Student: How does a small protein hold a surface where greasy patches sit right beside acidic side chains? The greasy parts want to be covered, while the acids want a positive partner or water. The target is the DUF3859 domain-containing protein from Aliiroseovarius sp., and the binder is a nanobody. These are the two sequences we begin with.

Target: MLRALIFLASLMPLAALADPQVLSVQSGFLCNVIDSGTELAEDTLEGHTDLMDAHMLRVIPTSIAPAAKGIHIGVVLQRDPAYTSPIRAVTTHPPMGPEGVTQQSFFTNQTPDGLIGVGWEFEFAYEMLPGDWSISLYDGDVLLHRAQFTVVPPALFPQDISICDGGPELLS
Starting nanobody: QVQLQESGGGLVQAGGSLRLSCAASGSISKNDVLTWYRQAPGKQREWVATMSSSDRAGYASSVEGRFTLSRDNAKNTVYLQMNSLKPEDTAVYYCNLATWTNPYWGQGTQVTVSS

This is the structural model for those sequences.
Amino acid sequence: MLRALIFLASLMPLAALADPQVLSVQSGFLCNVIDSGTELAEDTLEGHTDLMDAHMLRVIPTSIAPAAKGIHIGVVLQRDPAYTSPIRAVTTHPPMGPEGVTQQSFFTNQTPDGLIGVGWEFEFAYEMLPGDWSISLYDGDVLLHRAQFTVVPPALFPQDISICDGGPELLS
Amino acid sequence: QVQLQESGGGLVQAGGSLRLSCAASGSISKNDVLTWYRQAPGKQREWVATMSSSDRAGYASSVEGRFTLSRDNAKNTVYLQMNSLKPEDTAVYYCNLATWTNPYWGQGTQVTVSS
């Protein structure tokens, strides 16, 4: 008994497939930021990065942010907890400081259940640069996610977009 | 979904003027922000000017006083009037529409300012 099965190759849509280790991701304003220490980060301008409690973070989705003191932009990514390889966060921004640095990076922490929270806080005047910003997460050479932000002068930020704990007070 | 098309680029002598257009197809929300960027060869993309939905505008210090944003809401188009052009203004100019969820980019228009 002979059965020949001819499979026609189905044309799948050429959509970008998310890496299987990424279960969910949100990007926008990071709210309820609770500091939980610092780590050395040699590839940053300050040489250190502040640790955040990823489980306490709330995300208000946005791709627009004001360059204003106290604003946090960032990414919360739920990784399949079976993956434990180091994750590198890369922030790309307009030329910053006297040396015109355009990238800063550090290795993230991951919770035991695979949650990663990565952000940028606008703290100093030299950081408040309107332009094209991004925060990317890498597993080795594999890009897991890139969040892109249009950072604007605070006076041009849309007043109807919600920010953590009230919008206008955060605009200087 | 929004598609952006820049136009109005070209070659101009120093001291001259050009008007760039960014025409949007699709819905633009009152909370969307339109920004012009430029990129010269071998340089990072540079913020040029931003127009808010309330028609307020802000400019990079390198262009303030020479460049002016305006909008025609009936045509869904933002204009960048560039006066007193300098060779340093030579770049590909991109418009960007930043929305609540996604940014949209045009393909760019070349501006070349000869001395």

Tutor: Keep in mind that every structure and every outcome we discuss is a model's prediction, not a laboratory measurement. Residues are numbered straight along each chain, so the nanobody numbers follow no antibody scheme.

On the target, Ile64, Pro158, Leu156 and Ile161 supply grease, and Asp132 and Asp160 supply negative charge. In the starting model, the nanobody's Lys30 in CDR1 forms a salt bridge with target Asp160, and its framework Arg45 does the same with target Asp132. Val33 in CDR1 covers target Ile64 and Pro158. Thr50 and Ser52 in CDR2 rest on target Leu156. In CDR3, Trp100 lies on target Pro61, and the backbone of Thr99 hydrogen-bonds to target Ser63. Each trial changes the best design so far, which we call the reference.

Student: Start with Gly58Arg+Ala98Leu+Thr99Gln. Gly58 is in CDR2, near target Leu156, and the other two are in CDR3. What does the combination do to affinity for the target?

Tutor: It is predicted to reduce it greatly, so the reference stays. Before the change, Gly58 only grazes Leu156, Ala98 sits against target Ile64 and Thr150, and Thr99 holds Ser63 through its backbone. Afterwards the model can't place the nanobody reliably, so there are no new contacts to read. All three side chains grow, and crowding is a fair suspicion, but the trial can't say which one does the harm.

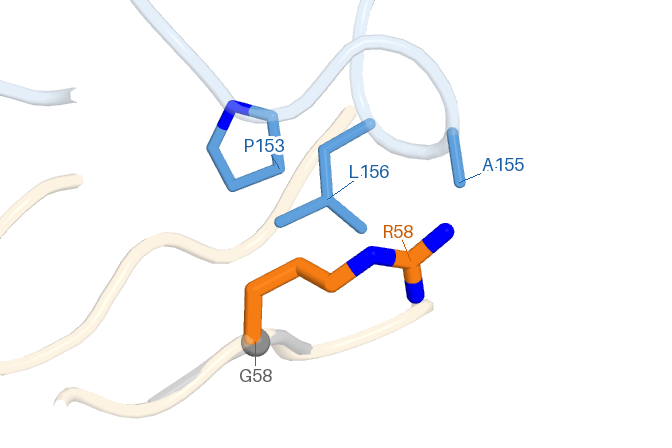
Gly58Arg laid onto the earlier design's pose, near target Pro153, Ala155 and Leu156, with the old side chain gray, the new one orange and the target's residues blue. Each close-up shows one of several predicted models, with close polar atoms joined by dashes; some don't hold up in repeat predictions, and the text doesn't count them.

Student: Take position 58 alone, then. Would Gly58Asp tighten or loosen the grip on the target?

Tutor: Loosen it, by a large margin in the prediction, and the reference is unchanged. Glycine has no side chain, and here it lies lightly by target Leu156. Aspartate puts a negative charge next to that greasy residue, which is probably unfavorable. Again the model settles on no dependable pose, so the charge argument is an inference, not something seen in contacts.

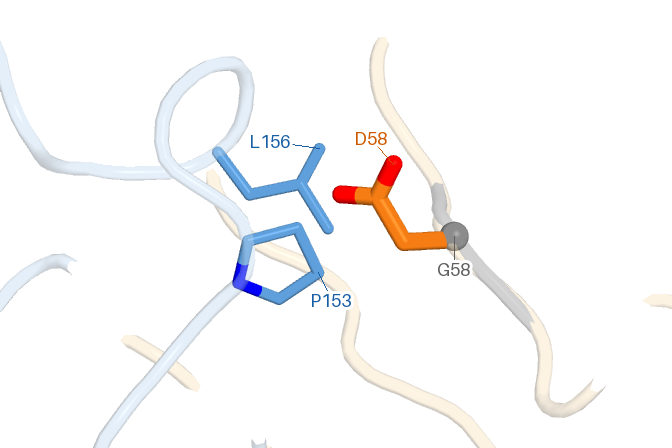
Gly58Asp laid onto the earlier design's pose, with target Pro153 and Leu156.

Student: Next is Arg56Lys+Ala57Lys+Trp100Arg, two changes in CDR2 and one in CDR3. Can I order that without worrying about losing binding?

Tutor: On the prediction, yes: binding should improve, and all three mutations go into the reference. The contacts are mixed. Arg56 had a side-chain hydrogen bond to the backbone of target Ala155, and Lys56 merely brushes Ala155 and Leu156. Lys57 touches Leu156 as lightly as Ala57 did. Trp100 gives up its hold on Pro61, while Arg100 keeps the backbone pairing with Ser63 and leans on target Ile161 instead. The set adds two positive charges, which may suit a site containing acids, but no single mutation can claim the gain.

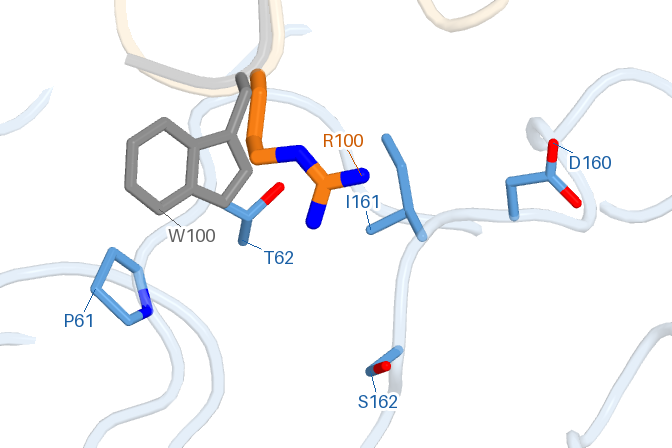
Trp100Arg, with target Pro61, Thr62, Asp160, Ile161 and Ser162.

Student: Now Ile28Phe+Ser52Asn. Residue 28 is in CDR1 and residue 52 is in CDR2, by target Leu156. Gain, loss or neutral?

Tutor: A predicted gain, and both mutations are carried forward. Ser52 has only a slight touch on Leu156, whereas the side chain of Asn52 hydrogen-bonds to that residue's backbone. Framework Trp105 also comes to rest on target Asp132. Residue 28 has no steady target contact before or after. A new polar bond is a plausible reason for the gain, though the two mutations weren't separated.

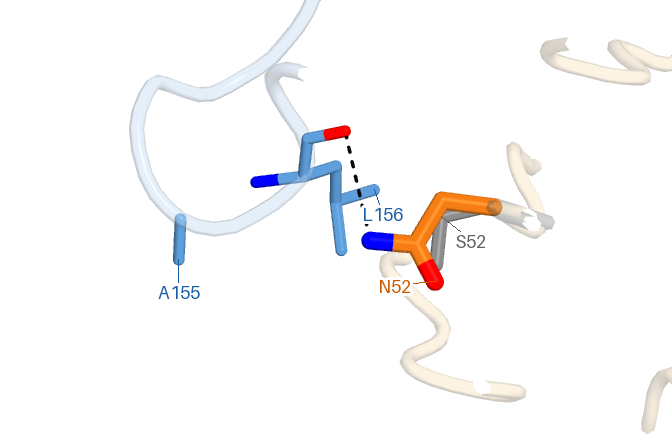
Ser52Asn, with target Ala155 and Leu156.

Student: Back to the glycine in CDR2. What does Gly58Gln do to affinity?

Tutor: It is predicted to lower it, plainly but less drastically than Gly58Asp did, so the reference stays. What's instructive is that contacts increase. Gln58 lies against target Pro153 and Leu156, and Asn52 and Lys56 press on Leu156 too. The contact list doesn't explain the loss. It does warn us that more touching need not mean better predicted binding.

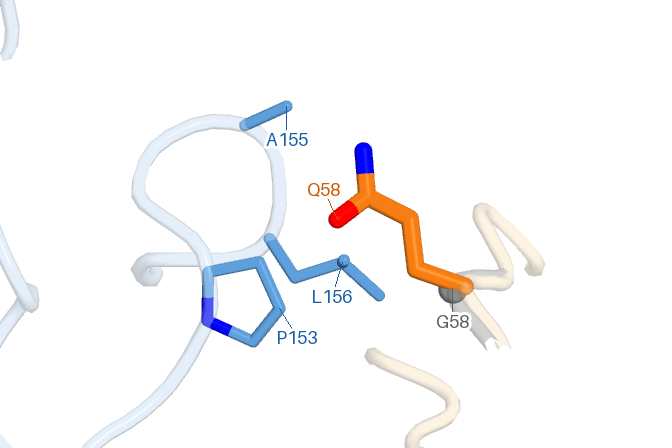
Gly58Gln, with target Pro153, Ala155 and Leu156.

Student: What about Asn52Asp+Lys57Glu, both in CDR2? Does that pair tighten or loosen the grip?

Tutor: It loosens it severely, according to the model, and neither mutation is kept. Asn52 was hydrogen-bonded to the backbone of Leu156, and Lys57 was just touching that residue. With both replaced by acids, no trustworthy pose emerges. The pair removes a positive charge and adds two negative ones, probably a poor match for a site with its own acids. How the damage divides between them is unknown.

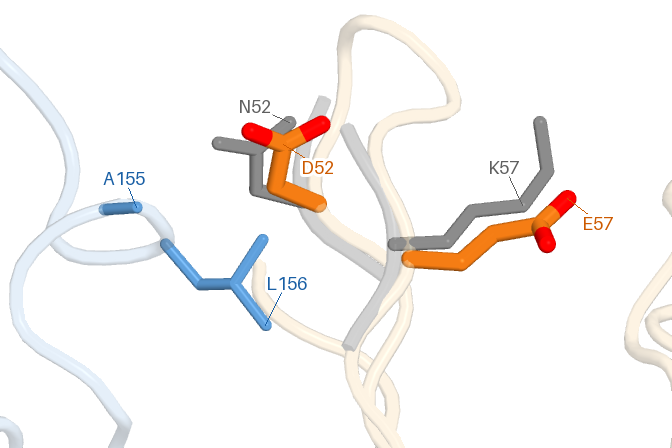
Asn52Asp and Lys57Glu, with target Ala155 and Leu156.

Student: Suppose I want Val33Met+Lys57Trp+Thr99Gln, one mutation in each CDR. Can I order it and expect binding to hold?

Tutor: No, binding is expected to drop sharply, and the reference doesn't change. Val33 was covering target Ile64 and Pro158, Lys57 was grazing Leu156, and Thr99 was using its backbone to hold Ser63. The variant has no pose worth interpreting. Larger side chains at three places may not fit together, but the trial can't point to a culprit.

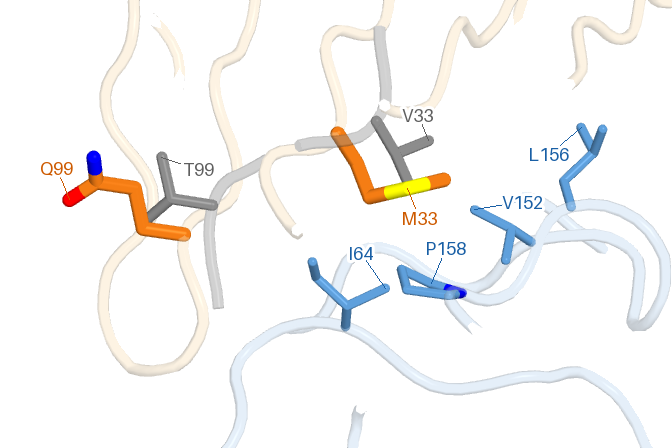
Val33Met and Thr99Gln, with target Ile64, Val152, Leu156 and Pro158.

Student: Asn31 in CDR1 rests on target Pro158 and Ile161. How would you label Asn31Phe: gain, loss or neutral?

Tutor: Neutral, as predicted, so it isn't adopted. The contacts still shift a good deal. Phe31 has no steady target contact, and the neighboring Lys30 loses its salt bridge with Asp160. Asp32 now meets target Ile64 and Ile161, but it also sits near Asp160, a like charge. These gains and losses may roughly cancel.

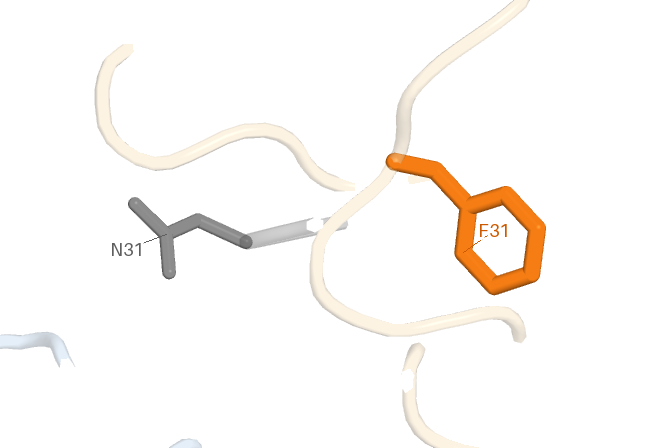
Asn31Phe, with the old binder laid onto the new pose and no target residue close enough to be drawn.

Student: And a ring that carries a hydroxyl? What does Asn31Tyr do to affinity?

Tutor: It leaves it about the same in the prediction, and the reference keeps Asn31. Tyr31 stays at the interface, touching target Asp160 and Ile161, where Asn31 touched Pro158 and Ile161. One neighbor is exchanged for another, which fits a level result.

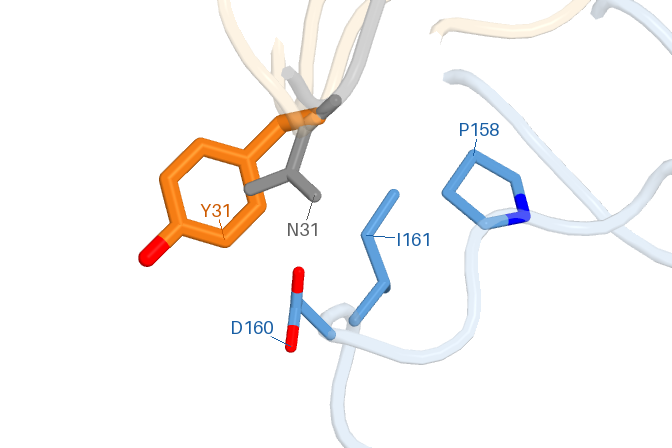
Asn31Tyr, with target Pro158, Asp160 and Ile161.

Student: Thr99 has only changed in company so far. Would Thr99Tyr on its own tighten or loosen the grip?

Tutor: Loosen it, with a large predicted loss, and it is dropped. Thr99 holds target Ser63 by a backbone hydrogen bond, and Tyr99 barely reaches that residue. The harm spreads: Asn31 comes off Pro158, Ala98 off Thr150, and Arg100 off Ile161. A likely reading is that the bulky ring pushes the loop out of place. The backbone makes the bond, but the side chain must still let it get there.

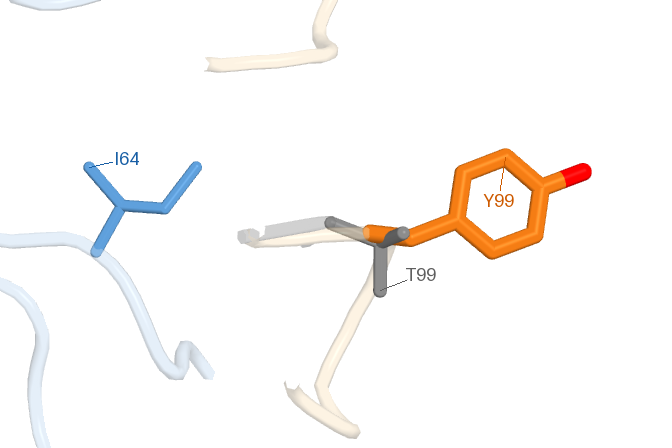
Thr99Tyr, with target Ile64.

Student: Asn96, at the start of CDR3, hydrogen-bonded to target Thr150 in the starting model. Is Asn96Ser safe to order?

Tutor: It is by this prediction: binding should improve, and Ser96 joins the reference. In the current reference, Asn96 had already slipped to a faint touch on Thr150, so little is given up when Ser96 makes no steady contact. Meanwhile the side chain of Arg100 gains a hydrogen bond to the backbone of target Pro61. The smaller residue may let the loop settle better, though that is only an inference.

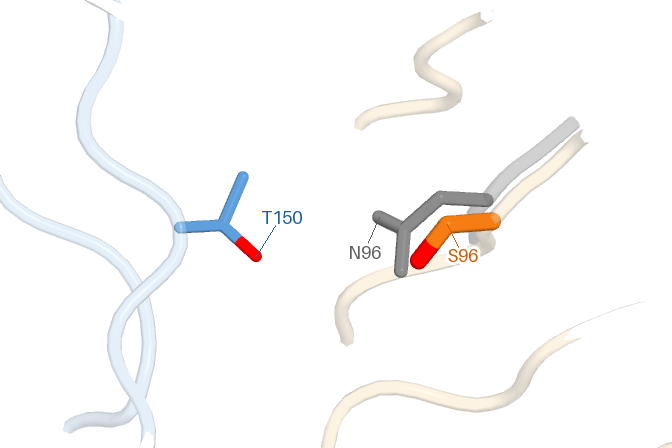
Asn96Ser, with target Thr150.

Student: Thr50 in CDR2 sits on target Leu156. An aromatic ring might cover more of that grease. Is Thr50Tyr a gain, a loss or neutral?

Tutor: A large predicted loss, so Thr50 stays. The threonine packs neatly against Leu156, but with tyrosine the model finds no convincing pose. The ring is probably too big for the space, although without a reliable pose the contacts can't confirm it.

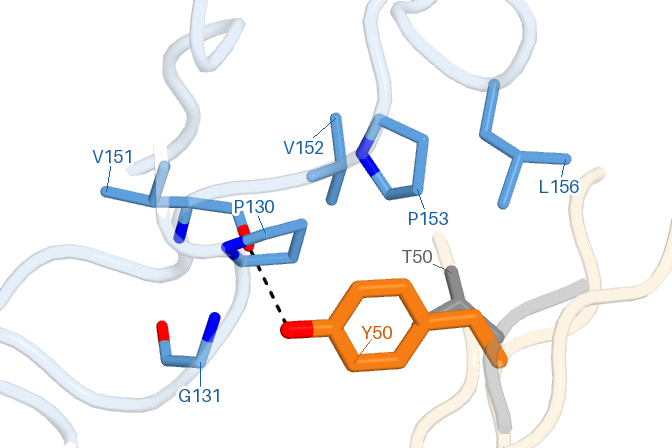
Thr50Tyr, with target Pro130, Gly131, Val151, Val152, Pro153 and Leu156.

Student: Consider Gly58Ala+Ala98Leu+Pro103Tyr, one change in CDR2 and two in CDR3. What happens to affinity?

Tutor: It is predicted to fall steeply, and nothing is carried over. Gly58 was grazing Leu156, Ala98 was seated on Ile64 and Thr150, and Pro103 was lightly touching Ser63, Gln148 and Thr150. Once more the placement can't be trusted. Added bulk is a possible cause. Ala98Leu has now appeared in two poor combinations, which is suggestive, but it has never been tested alone.

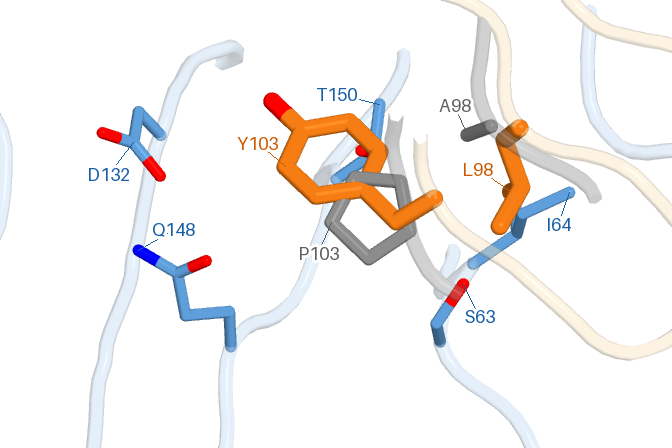
Ala98Leu and Pro103Tyr laid onto the earlier design's pose, with target Ser63, Ile64, Asp132, Gln148 and Thr150.

Student: Leucine is greasy but smaller than tyrosine. Would Thr50Leu tighten or loosen the grip?

Tutor: Loosen it, the model suggests, though less badly than Thr50Tyr, so the reference holds. Leu50 covers target Val152 as well as Leu156, and Asn31 picks up Asp160, but Arg100 loses its hydrogen bond to Pro61. Extra greasy contact doesn't pay here. Leucine is bulkier than threonine and lacks its hydroxyl, and either difference could matter.

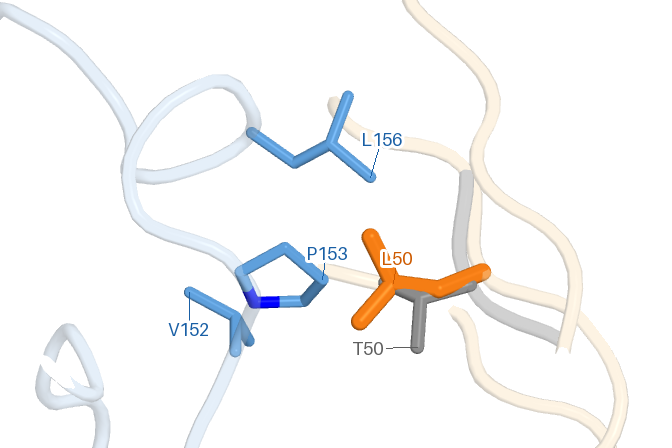
Thr50Leu, with target Val152, Pro153 and Leu156.

Student: Thr101 in CDR3 only skims target Ser63. Can I order Thr101Ser without worrying?

Tutor: Binding is expected to hold steady, with no improvement to justify a swap, so Thr101 remains. Ser101 skims Ser63 in the same way, as you'd expect from losing one methyl group and keeping the hydroxyl. Arg100's bond to Pro61 disappears here too, yet the predicted binding doesn't suffer. That bond alone is therefore unlikely to decide the outcome.

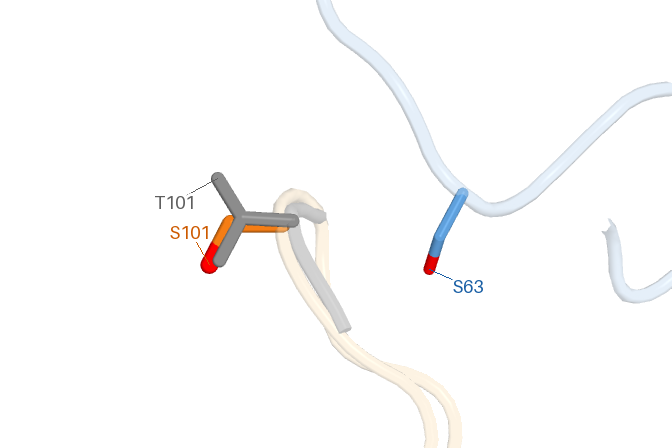
Thr101Ser, with target Ser63.

Student: Then Asn52Trp+Arg100Lys, which keeps the positive charge in CDR3. Gain, loss or neutral?

Tutor: A loss, and a large one in the prediction; both are rejected. Asn52 was packed on Leu156 and bonded to its backbone, while Trp52 moves over to target Pro158 and Gln159. Lys100 keeps the backbone pairing with Ser63 but not the side-chain bond to Pro61. Since Thr101Ser lost that same bond harmlessly, losing the polar hold on Leu156 looks the more likely problem, though the two weren't tested apart.

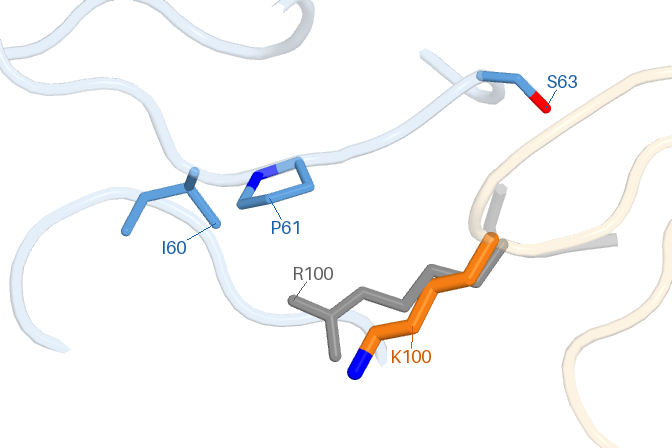
Arg100Lys, with target Ile60, Pro61 and Ser63.

Student: What does Lys30Val+Asn52Val+Gly58Phe do to affinity? It makes CDR1 and CDR2 greasier.

Tutor: It is predicted to cut it heavily, and the reference stands. Lys30 was paired with target Asp160, Asn52 was bonded to the backbone of Leu156, and Gly58 was barely in contact. Valine can replace neither the charge nor the polar side chain, which probably hurts. With no reliable pose and three changes at once, the blame can't be shared out.

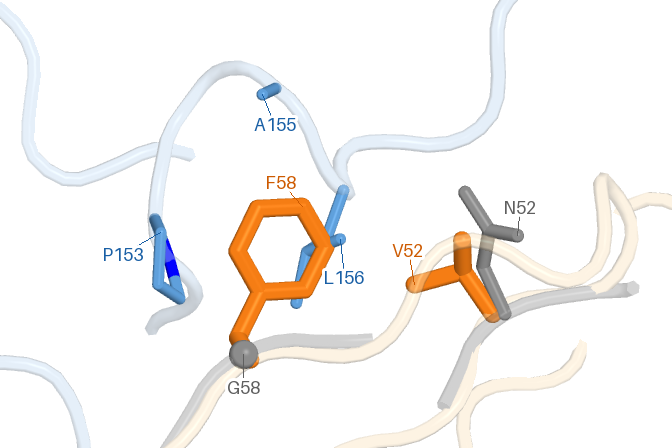
Asn52Val and Gly58Phe laid onto the earlier design's pose, with target Pro153, Ala155 and Leu156.

Student: One more idea for CDR1 is Asn31Ser, a smaller polar residue. Tighter or looser?

Tutor: Neither, on the prediction; it comes out about level, and Asn31 stays. Ser31 keeps Ile161 but loses Pro158. Lys30 lets go of Asp160, and Gln44 loses its hydrogen bond to target Thr102. The contacts would suggest some harm, so they don't account for the steady result.

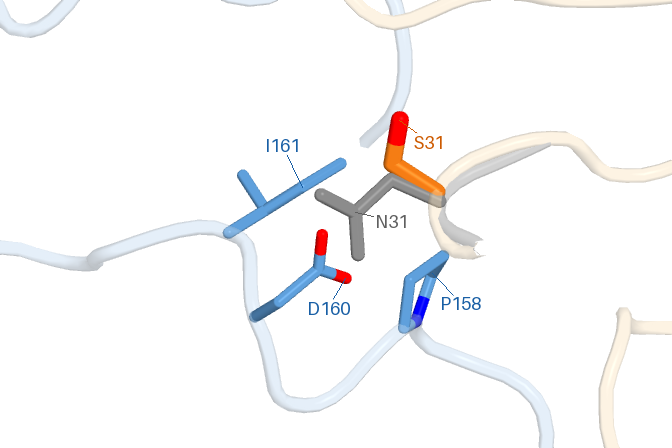
Asn31Ser, with target Pro158, Asp160 and Ile161.

Student: So which design stands as the best?

Tutor: The reference that took in Asn96Ser. It carries Ile28Phe, Ser52Asn, Arg56Lys, Ala57Lys, Asn96Ser and Trp100Arg, and its predicted binding is far better than the starting design's.

Best design: QVQLQESGGGLVQAGGSLRLSCAASGSFSKNDVLTWYRQAPGKQREWVATMNSSDKKGYASSVEGRFTLSRDNAKNTVYLQMNSLKPEDTAVYYCSLATRTNPYWGQGTQVTVSS

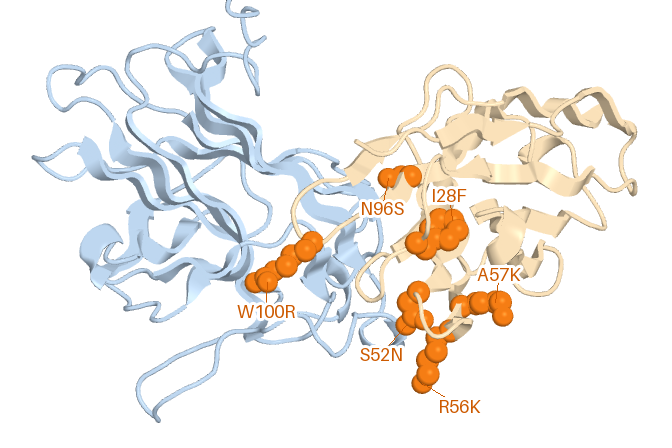
The whole final complex, with the target pale blue, the binder pale orange and the side chains that differ from the start shown as orange spheres.

Student: What does this target want from a binder, then?

Tutor: The predictions favor small, well-fitted side chains over the grease, with polar or positive groups placed where the target can answer them. At position 50, threonine suits Leu156; leucine is worse and tyrosine much worse. At 52, asparagine can bond to Leu156's backbone, and the acid, tryptophan and valine all appear in combinations that fail. Position 58 favors glycine: aspartate and glutamine each lose alone, and arginine, alanine and phenylalanine lose in company.

In CDR3, keep Thr99, whose backbone holds Ser63, and avoid bulk there. Small Ala98 fits against Ile64 and Thr150, and leucine is suspect but unproven. Arg100 belongs to a winning set, though its own share is unknown. Val33 covers Ile64 and Pro158, and its only replacement came in a failed combination.

For charge, Arg45 faces Asp132 and Lys30 faces Asp160. Still, the Lys30 bridge vanishes in two level variants at position 31, so it may help without being essential. Position 31 itself is forgiving, with phenylalanine, tyrosine and serine all about equal to asparagine. Be wary of adding acids in CDR2, and don't judge a mutation by how many contacts it gains.